The target is the C-terminal domain of a tetracycline repressor-like protein from Micromonospora sp. KC213, and the binder is a nanobody.

Target sequence: MFVDVGEGGQPALSVLLRAAPTHGDATERLQGVFDRQFLPVFRAAYPDQPDIDQRAALVFSQTIGMAYCRYLLRLEPLASMDKNAVHQAIAGVIRHFLTEPIAGPASDSM

Starting nanobody: QVQLQESGGGLVQAGGSLRLSCAASGSIKSDATMGWYRQAPGKQREFVAISNLYITLWAGSVKGRFTISRDNAKNTVYLQMNSLEPEDTAVYYCNVNQDDRHYWGQGTQVTVSA

Here is the predicted structure of the unmutated complex.
């Protein structure tokens, strides 16, 4: 299974972050996007995966990080990297969070 | 209240293309989540592509071959299907999720022959 957070997703998040007048407003807006826009997509895609909420949150953090650093702060060399190269690199990281172990298995031997 | 009607299905040879349309009778909100799902004979319904303003997901089996989009002027959601394979044969359903409500179409048959 693969995730594509297209160019529209990251620029849209940067616009939302620029529009927030305070740190608290940015937090509220990001929480809303996660709860209403991001998480439901993952739950619909993986209805039987018990840790999907955690995986979606990890994906969201990477999407925010890229939006913030590349589009809002415009940090170099990230801001000047080819858009397709950035997209492919991020998709690989997101795929990892969706397919690989993110927490150790529960241990009854604890 | 939104009613959805899929169209554009049919019989196509492997390697071919189809574009499915999903016309909505009511307004689709800008923050709606749009989706395409499919159900092959004897299998459970599975997601194909789900998209909104912030994220798009594809099933691994369709990566790079299918594109989801919308036309706000026509109140319509699309699924462009390229490089079709016999394994893509299924009934395809459109879904719109807005205001915590899911709206489903009746489905359109896609059959891909070898």
């Amino acid at each position: 299974m693969f995730v594509d957070v297209g160019e529209g997703g990251q620029p849209a998040l940067s616009v939302l972050l620029r529009a927030a007048p305070t740190h608290g407003d940015a937090t509220e807006r990001l929480q809303g996007v996660f709860d209403r826009q991001f998480l439901p997509v993952f739950r619909a895609a993986y209805p039987d995966q018990p840790d999907i909420d955690q995986r979606a949150a990890l994906v969201f953090s990477q999407t925010i990080g890229m939006a913030y650093c590349r589009y809002l702060l415009r940090l170099e060399p990230l801001a000047s990297m080819d858009k397709n190269a950035v997209h492919q690199a991020i998709a690989g990281v997101i795929r990892h969070f969706l397919t690989e172990p993110i927490a150790g298995p529960a241990s009854d031997s604890m | 209240q939104v009613q959805l009607q899929e169209s554009g299905g049919g019989l196509v040879q492997a390697g071919g293309s189809l574009r499915l349309s999903c016309a909505a009778s009511g307004s689709i909100k800008s923050d709606a989540t749009m989706g395409w799902y499919r159900q092959a004979p004897g299998k459970q319904r599975e997601f194909v592509a789900i998209s909104n303003l912030y994220i798009t997901l594809w099933a691994g089996s369709v990566k790079g071959r299918f594109t989801i989009s919308r036309d706000n002027a026509k109140n319509t959601v699309y699924l462009q299907m390229n490089s079709l394979e016999p394994e893509d044969t299924a009934v395809y359903y459109c879904n719109v999720n807005q205001d915590d409500r899911h709206y489903w179409g009746q489905g359109t048959q896609v059959t891909v022959s070898a």

The site combines the target's N-terminal segment, including the V3–V5 strand, with helical residues from G8 to L13 and from V33 to A45. Numbering runs sequentially along each chain rather than by an antibody scheme. Every swap is in the nanobody, and each design is built from and compared with the best design so far. Nothing is measured in a lab: the structures are modelled, and each effect is judged from the computed interface.

## Design 1

What do Y54H and W58I do together in the CDR2 loop?

Prediction: Binding is much weaker. Y54 lies against target A12, L13, V33 and Q37, while histidine keeps only the last two. W58 pairs its backbone with target F2 and rests on D4, whereas isoleucine only grazes M1 and F2. Either loss could be responsible.

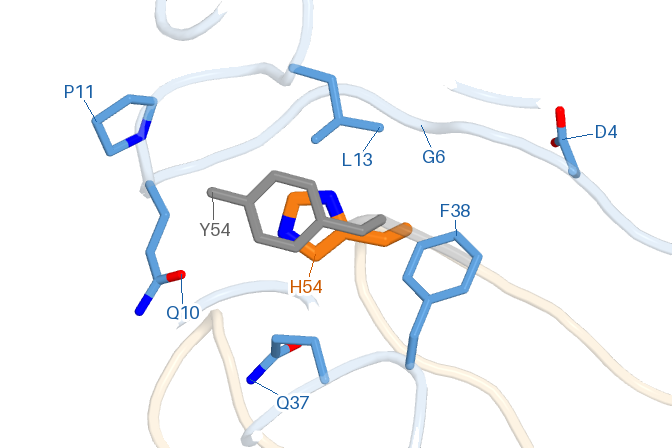
Y54H near target L13, Q37 and F38, with the old side chain gray, the new one orange and target residues blue. Only one of the repeated predictions is pictured each time, with dashes for its possible hydrogen bonds; a bond that most other predictions lack is treated as absent in the text.

## Design 2

How does I55S, also in CDR2, fare?

Prediction: It binds much more weakly. I55 sits against target F38, V41 and F42, and the serine variant cannot be placed reliably. A hydroxyl probably suits this greasy patch poorly.

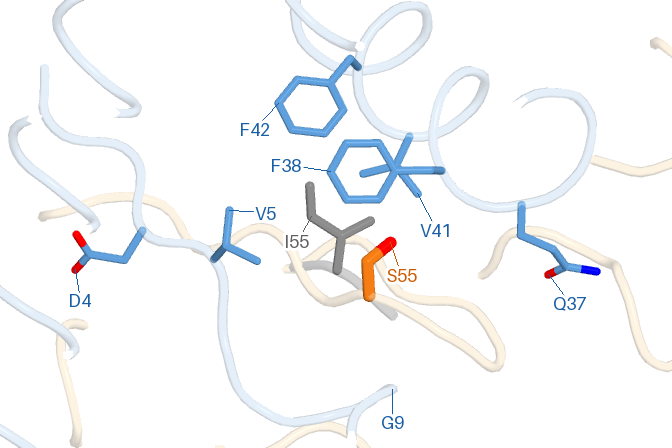
I55S beside target F38, V41 and F42.

## Design 3

What happens when Y54H is paired with I55L?

Prediction: Binding is far weaker, and no dependable pose emerges. Leucine stays hydrophobic but branches differently, while histidine offers target L13 and V33 a smaller, more polar ring. Their effects cannot be separated.

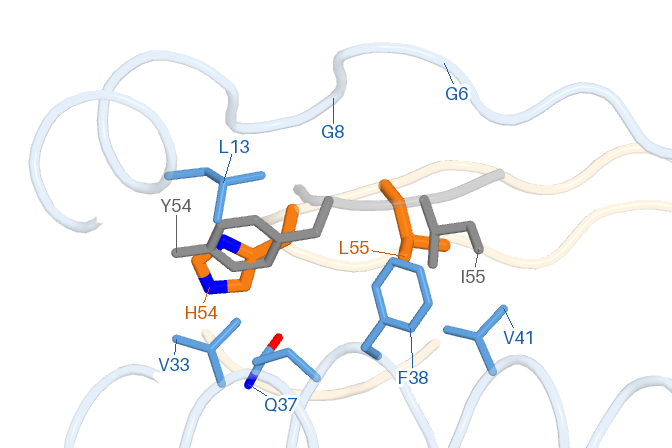
Y54H and I55L with target L13, V33, F38 and V41.

## Design 4

What follows from Y54D with its CDR2 neighbor T56M?

Prediction: Binding is about the same, but the pose shifts. Aspartate trades the tyrosine's packing for a hydrogen bond to target S14 and a salt bridge with R18. M56 loses threonine's backbone bond to target D4. New contacts, including nanobody T33 against target P40 and V41, may compensate. The starting design stays.

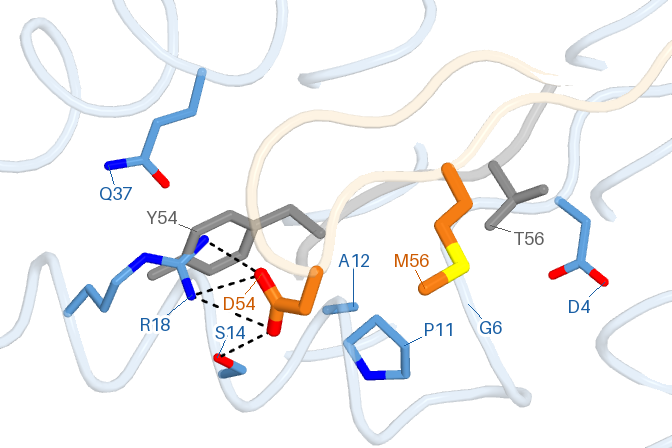
Y54D and T56M with target D4, S14 and R18.

## Design 5

How do the CDR2 swaps L53I and L57G affect binding?

Prediction: It is stronger, and both swaps carry forward. L53 rests on target A12, whereas I53 makes a backbone hydrogen bond with G9. Glycine gives up most of L57's contact with target V3, V41 and F42, while nanobody W58 gains contact with V3. Removing bulk may let the loop settle, though this pair does not isolate the cause.

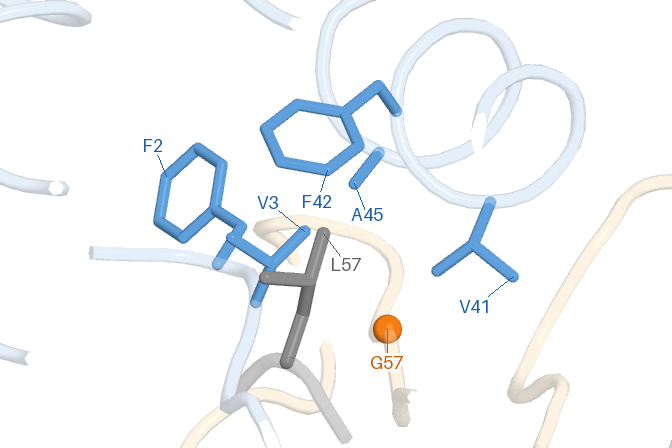
L57G near target V3, V41 and F42.

## Design 6

What does W58V do on its own?

Prediction: Binding weakens. Valine keeps the backbone bond and packing with target F2 but loses tryptophan's contact with V3 and D4. The broad ring seems useful for covering this strand.

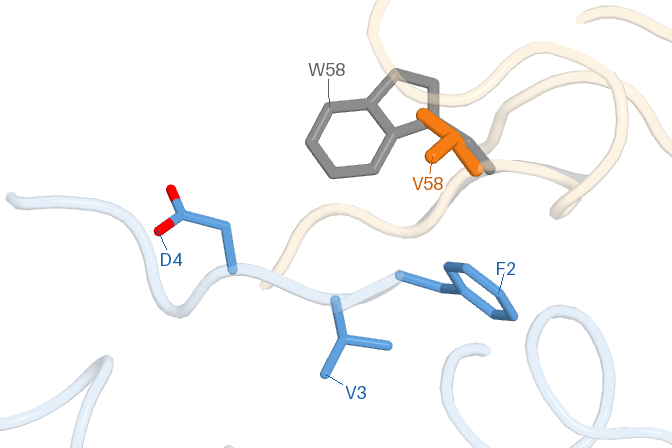
W58V alongside target F2, V3 and D4.

## Design 7

What is the effect of I55N?

Prediction: Much weaker binding results. Isoleucine touches target V3, V5, F38, V41 and F42. Asparagine keeps V41 and bonds to the F38 backbone, which probably fails to repay the cost of burying a polar amide.

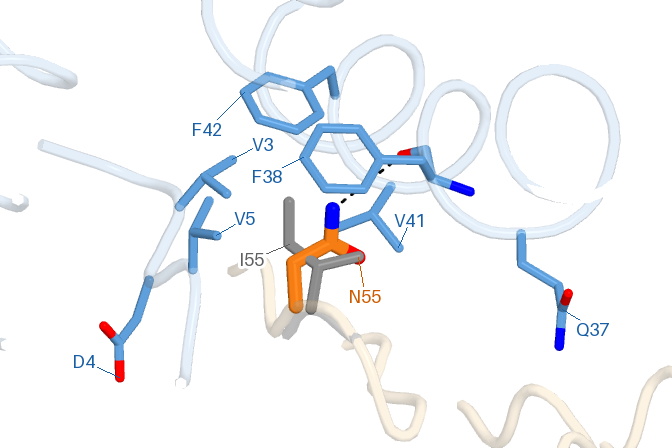
I55N among target V3, V5, F38, V41 and F42.

## Design 8

How does the nanobody respond to N52V and G57W in CDR2?

Prediction: It binds far more weakly, with no trustworthy pose. Valine cannot make N52's side-chain hydrogen bond to the target Q37 backbone. Tryptophan may also crowd the space by target V3 and V41, where glycine lies close.

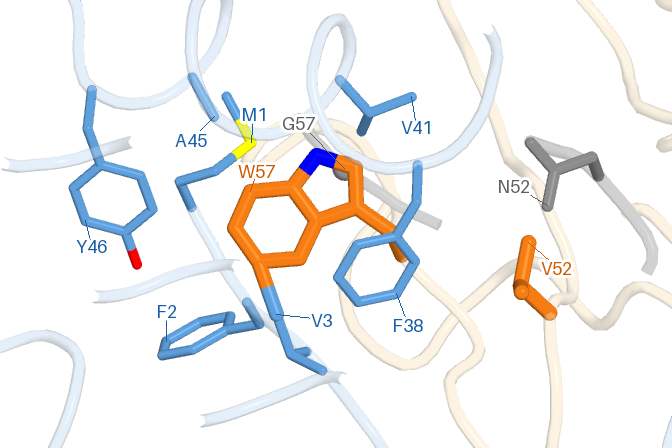
G57W and N52V with target F2, V3, V41 and A45.

## Design 9

What does I55A do?

Prediction: Binding is stronger, and A55 joins I53 and G57 in the best design so far. Of isoleucine's hydrophobic partners on the target, alanine keeps only V41, so the contacts do not explain the gain. Perhaps a methyl group eases the fit without burying a polar group.

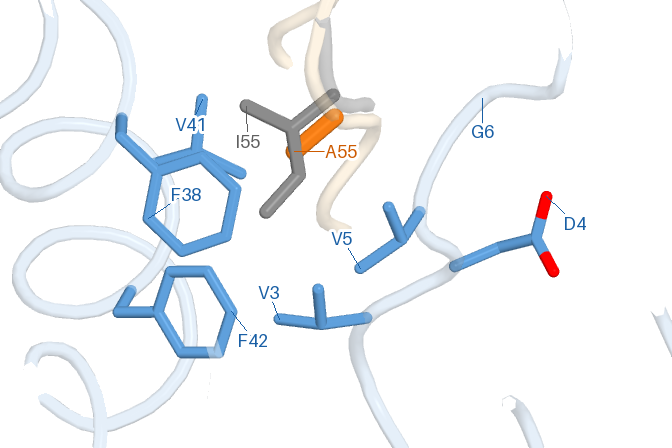
I55A near target V5, F38, V41 and F42.

## Design 10

What happens with D31S in the CDR1 loop?

Prediction: Binding is essentially unchanged. Both residues bond to target Q37 through their own backbone, so the negative charge appears dispensable. D31 stays.

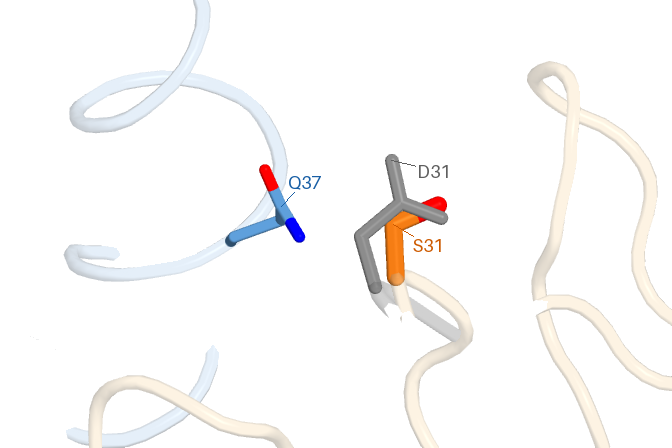
D31S beside target Q37.

## Design 11

And with D31N?

Prediction: There is no clear difference. Asparagine resembles aspartate without the charge, and the backbone bond to target Q37 persists.

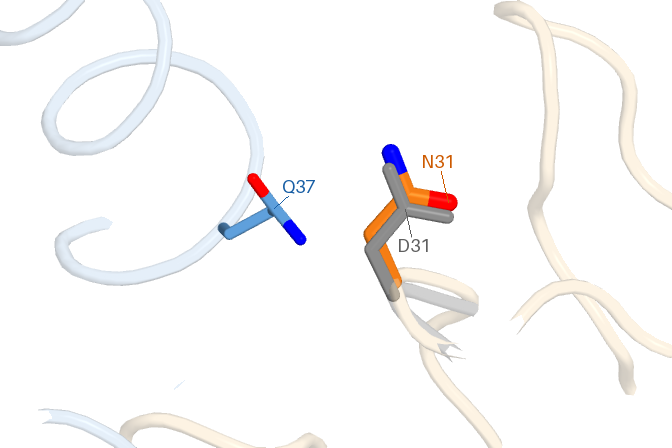
D31N beside target Q37.

## Design 12

How do Y54K and W58Y fare together?

Prediction: Binding is much weaker, and the pose is unresolved. Y54 now bonds to the target G6 backbone and nestles among G9, L13, V33, Q37 and F38, where lysine would bring a charge. Tyrosine at 58 offers less ring surface to target F2–D4. Either swap may contribute.

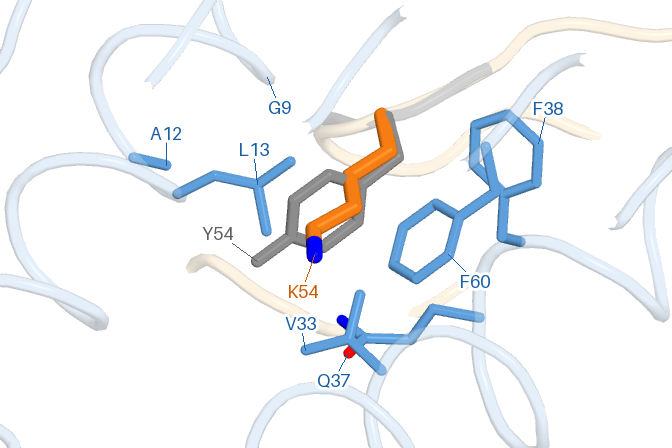
Y54K laid onto the earlier design's pose, near target L13, V33 and F38.

## Design 13

What does the reversal I53L do?

Prediction: Binding holds about level, and I53 stays. Leucine keeps the backbone bond to target G9 and adds contact with G8 and A12. This suggests that L57G drove the gain in design 5, although position 55 has since changed.

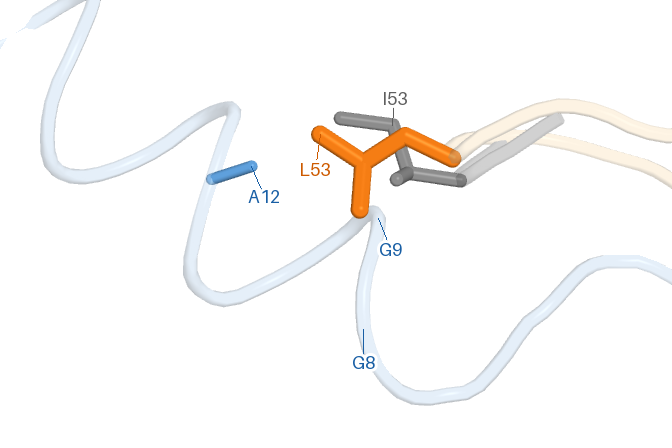
I53L with target G8, G9 and A12.

## Design 14

What is the outcome of N52Y?

Prediction: The variant binds far more weakly and has no reliable placement. Tyrosine is probably too long to reproduce asparagine's hydrogen bond to the target Q37 backbone.

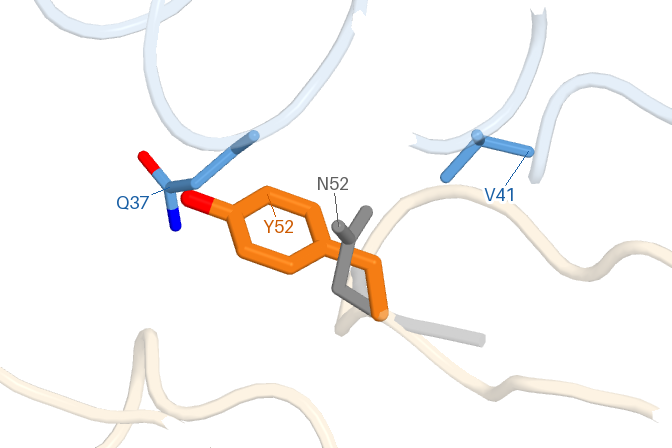
N52Y laid onto the earlier design's pose, by target Q37 and V41.

## Design 15

How does D31Y compare?

Prediction: Binding is about the same. Even with a large ring, the residue's only contact remains the backbone bond to target Q37, so its side chain seems to matter little.

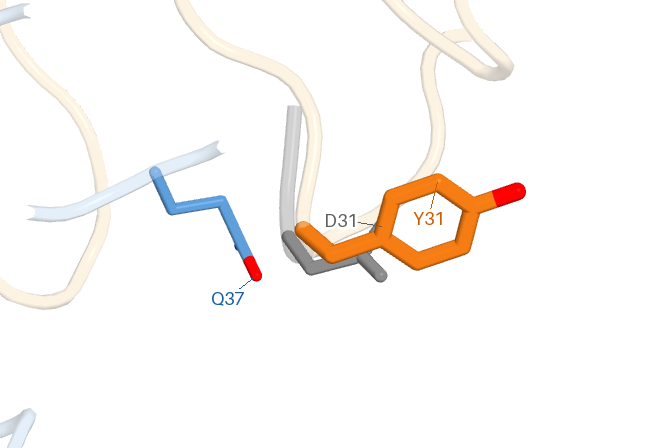
D31Y beside target Q37.

## Design 16

What does Y54D do alone?

Prediction: Binding is much weaker, with no convincing pose. A short, charged side chain likely cannot replace the ring against target L13, V33 and F38. Design 4 tolerates aspartate, but with T56M, a different parent and a shifted pose.

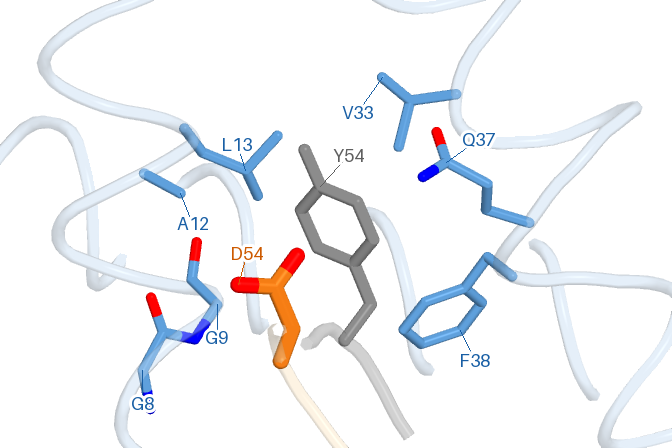
Y54D laid onto the earlier design's pose, near target L13, V33 and F38.

## Design 17

What comes of I50V and A55S, both in CDR2?

Prediction: Weaker binding follows. Valine at 50 keeps isoleucine's contact with target V41. Serine loses alanine's packing on V41 and only brushes the surrounding residues. Its hydroxyl is the likelier cause, given design 2, but the swaps are not separated.

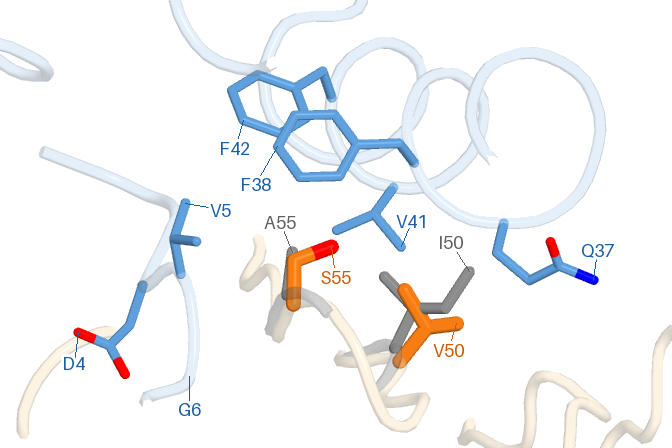
A55S and I50V with target F38, V41 and F42.

## Design 18

What does N52H do?

Prediction: Binding is far weaker, and the model finds no firm pose. Histidine can donate a hydrogen bond, but its ring may not meet the target Q37 backbone as asparagine's compact amide does.

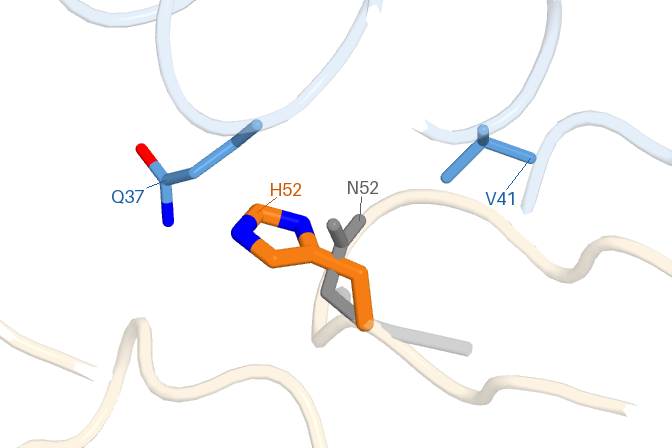
N52H laid onto the earlier design's pose, by target Q37 and V41.

## What the target favors

The best design overall is design 9, carrying L53I, L57G and I55A. Its predicted binding is much stronger than the starting nanobody's, and its interface is modelled with confidence.

Final nanobody: QVQLQESGGGLVQAGGSLRLSCAASGSIKSDATMGWYRQAPGKQREFVAISNIYATGWAGSVKGRFTISRDNAKNTVYLQMNSLEPEDTAVYYCNVNQDDRHYWGQGTQVTVSA

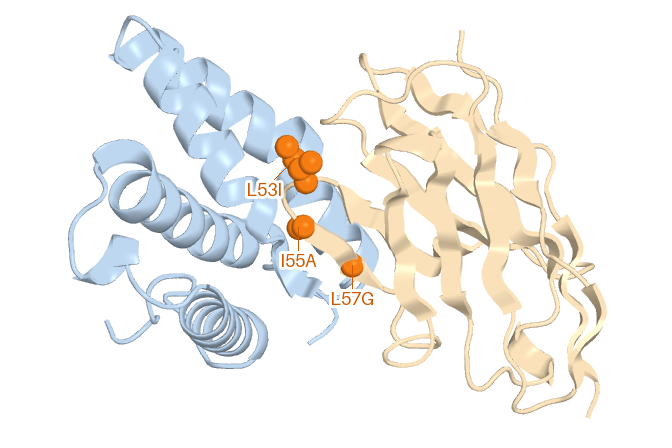
The final complex, with the target pale blue, the nanobody pale orange and side chains that differ from the start as orange spheres.

The predictions favor an interface carried by CDR2, with backbone hydrogen bonds from nanobody positions 53, 54, 56 and 58 to target G9, G6, D4 and F2, respectively. In the nanobody, they favor asparagine at 52 for the target Q37 backbone, tyrosine at 54 against target L13, V33 and F38, and tryptophan at 58 along the N-terminal strand. Between these rings, small residues do best: alanine at 55 and probably glycine at 57.

Nanobody position 31 accepts varied side chains, and 53 takes isoleucine or leucine. The predictions argue against polar groups at 55, replacing N52, and giving up the large rings at 54 and 58 in this pose. Bulk at 57 is also suspect, though it is never tested alone.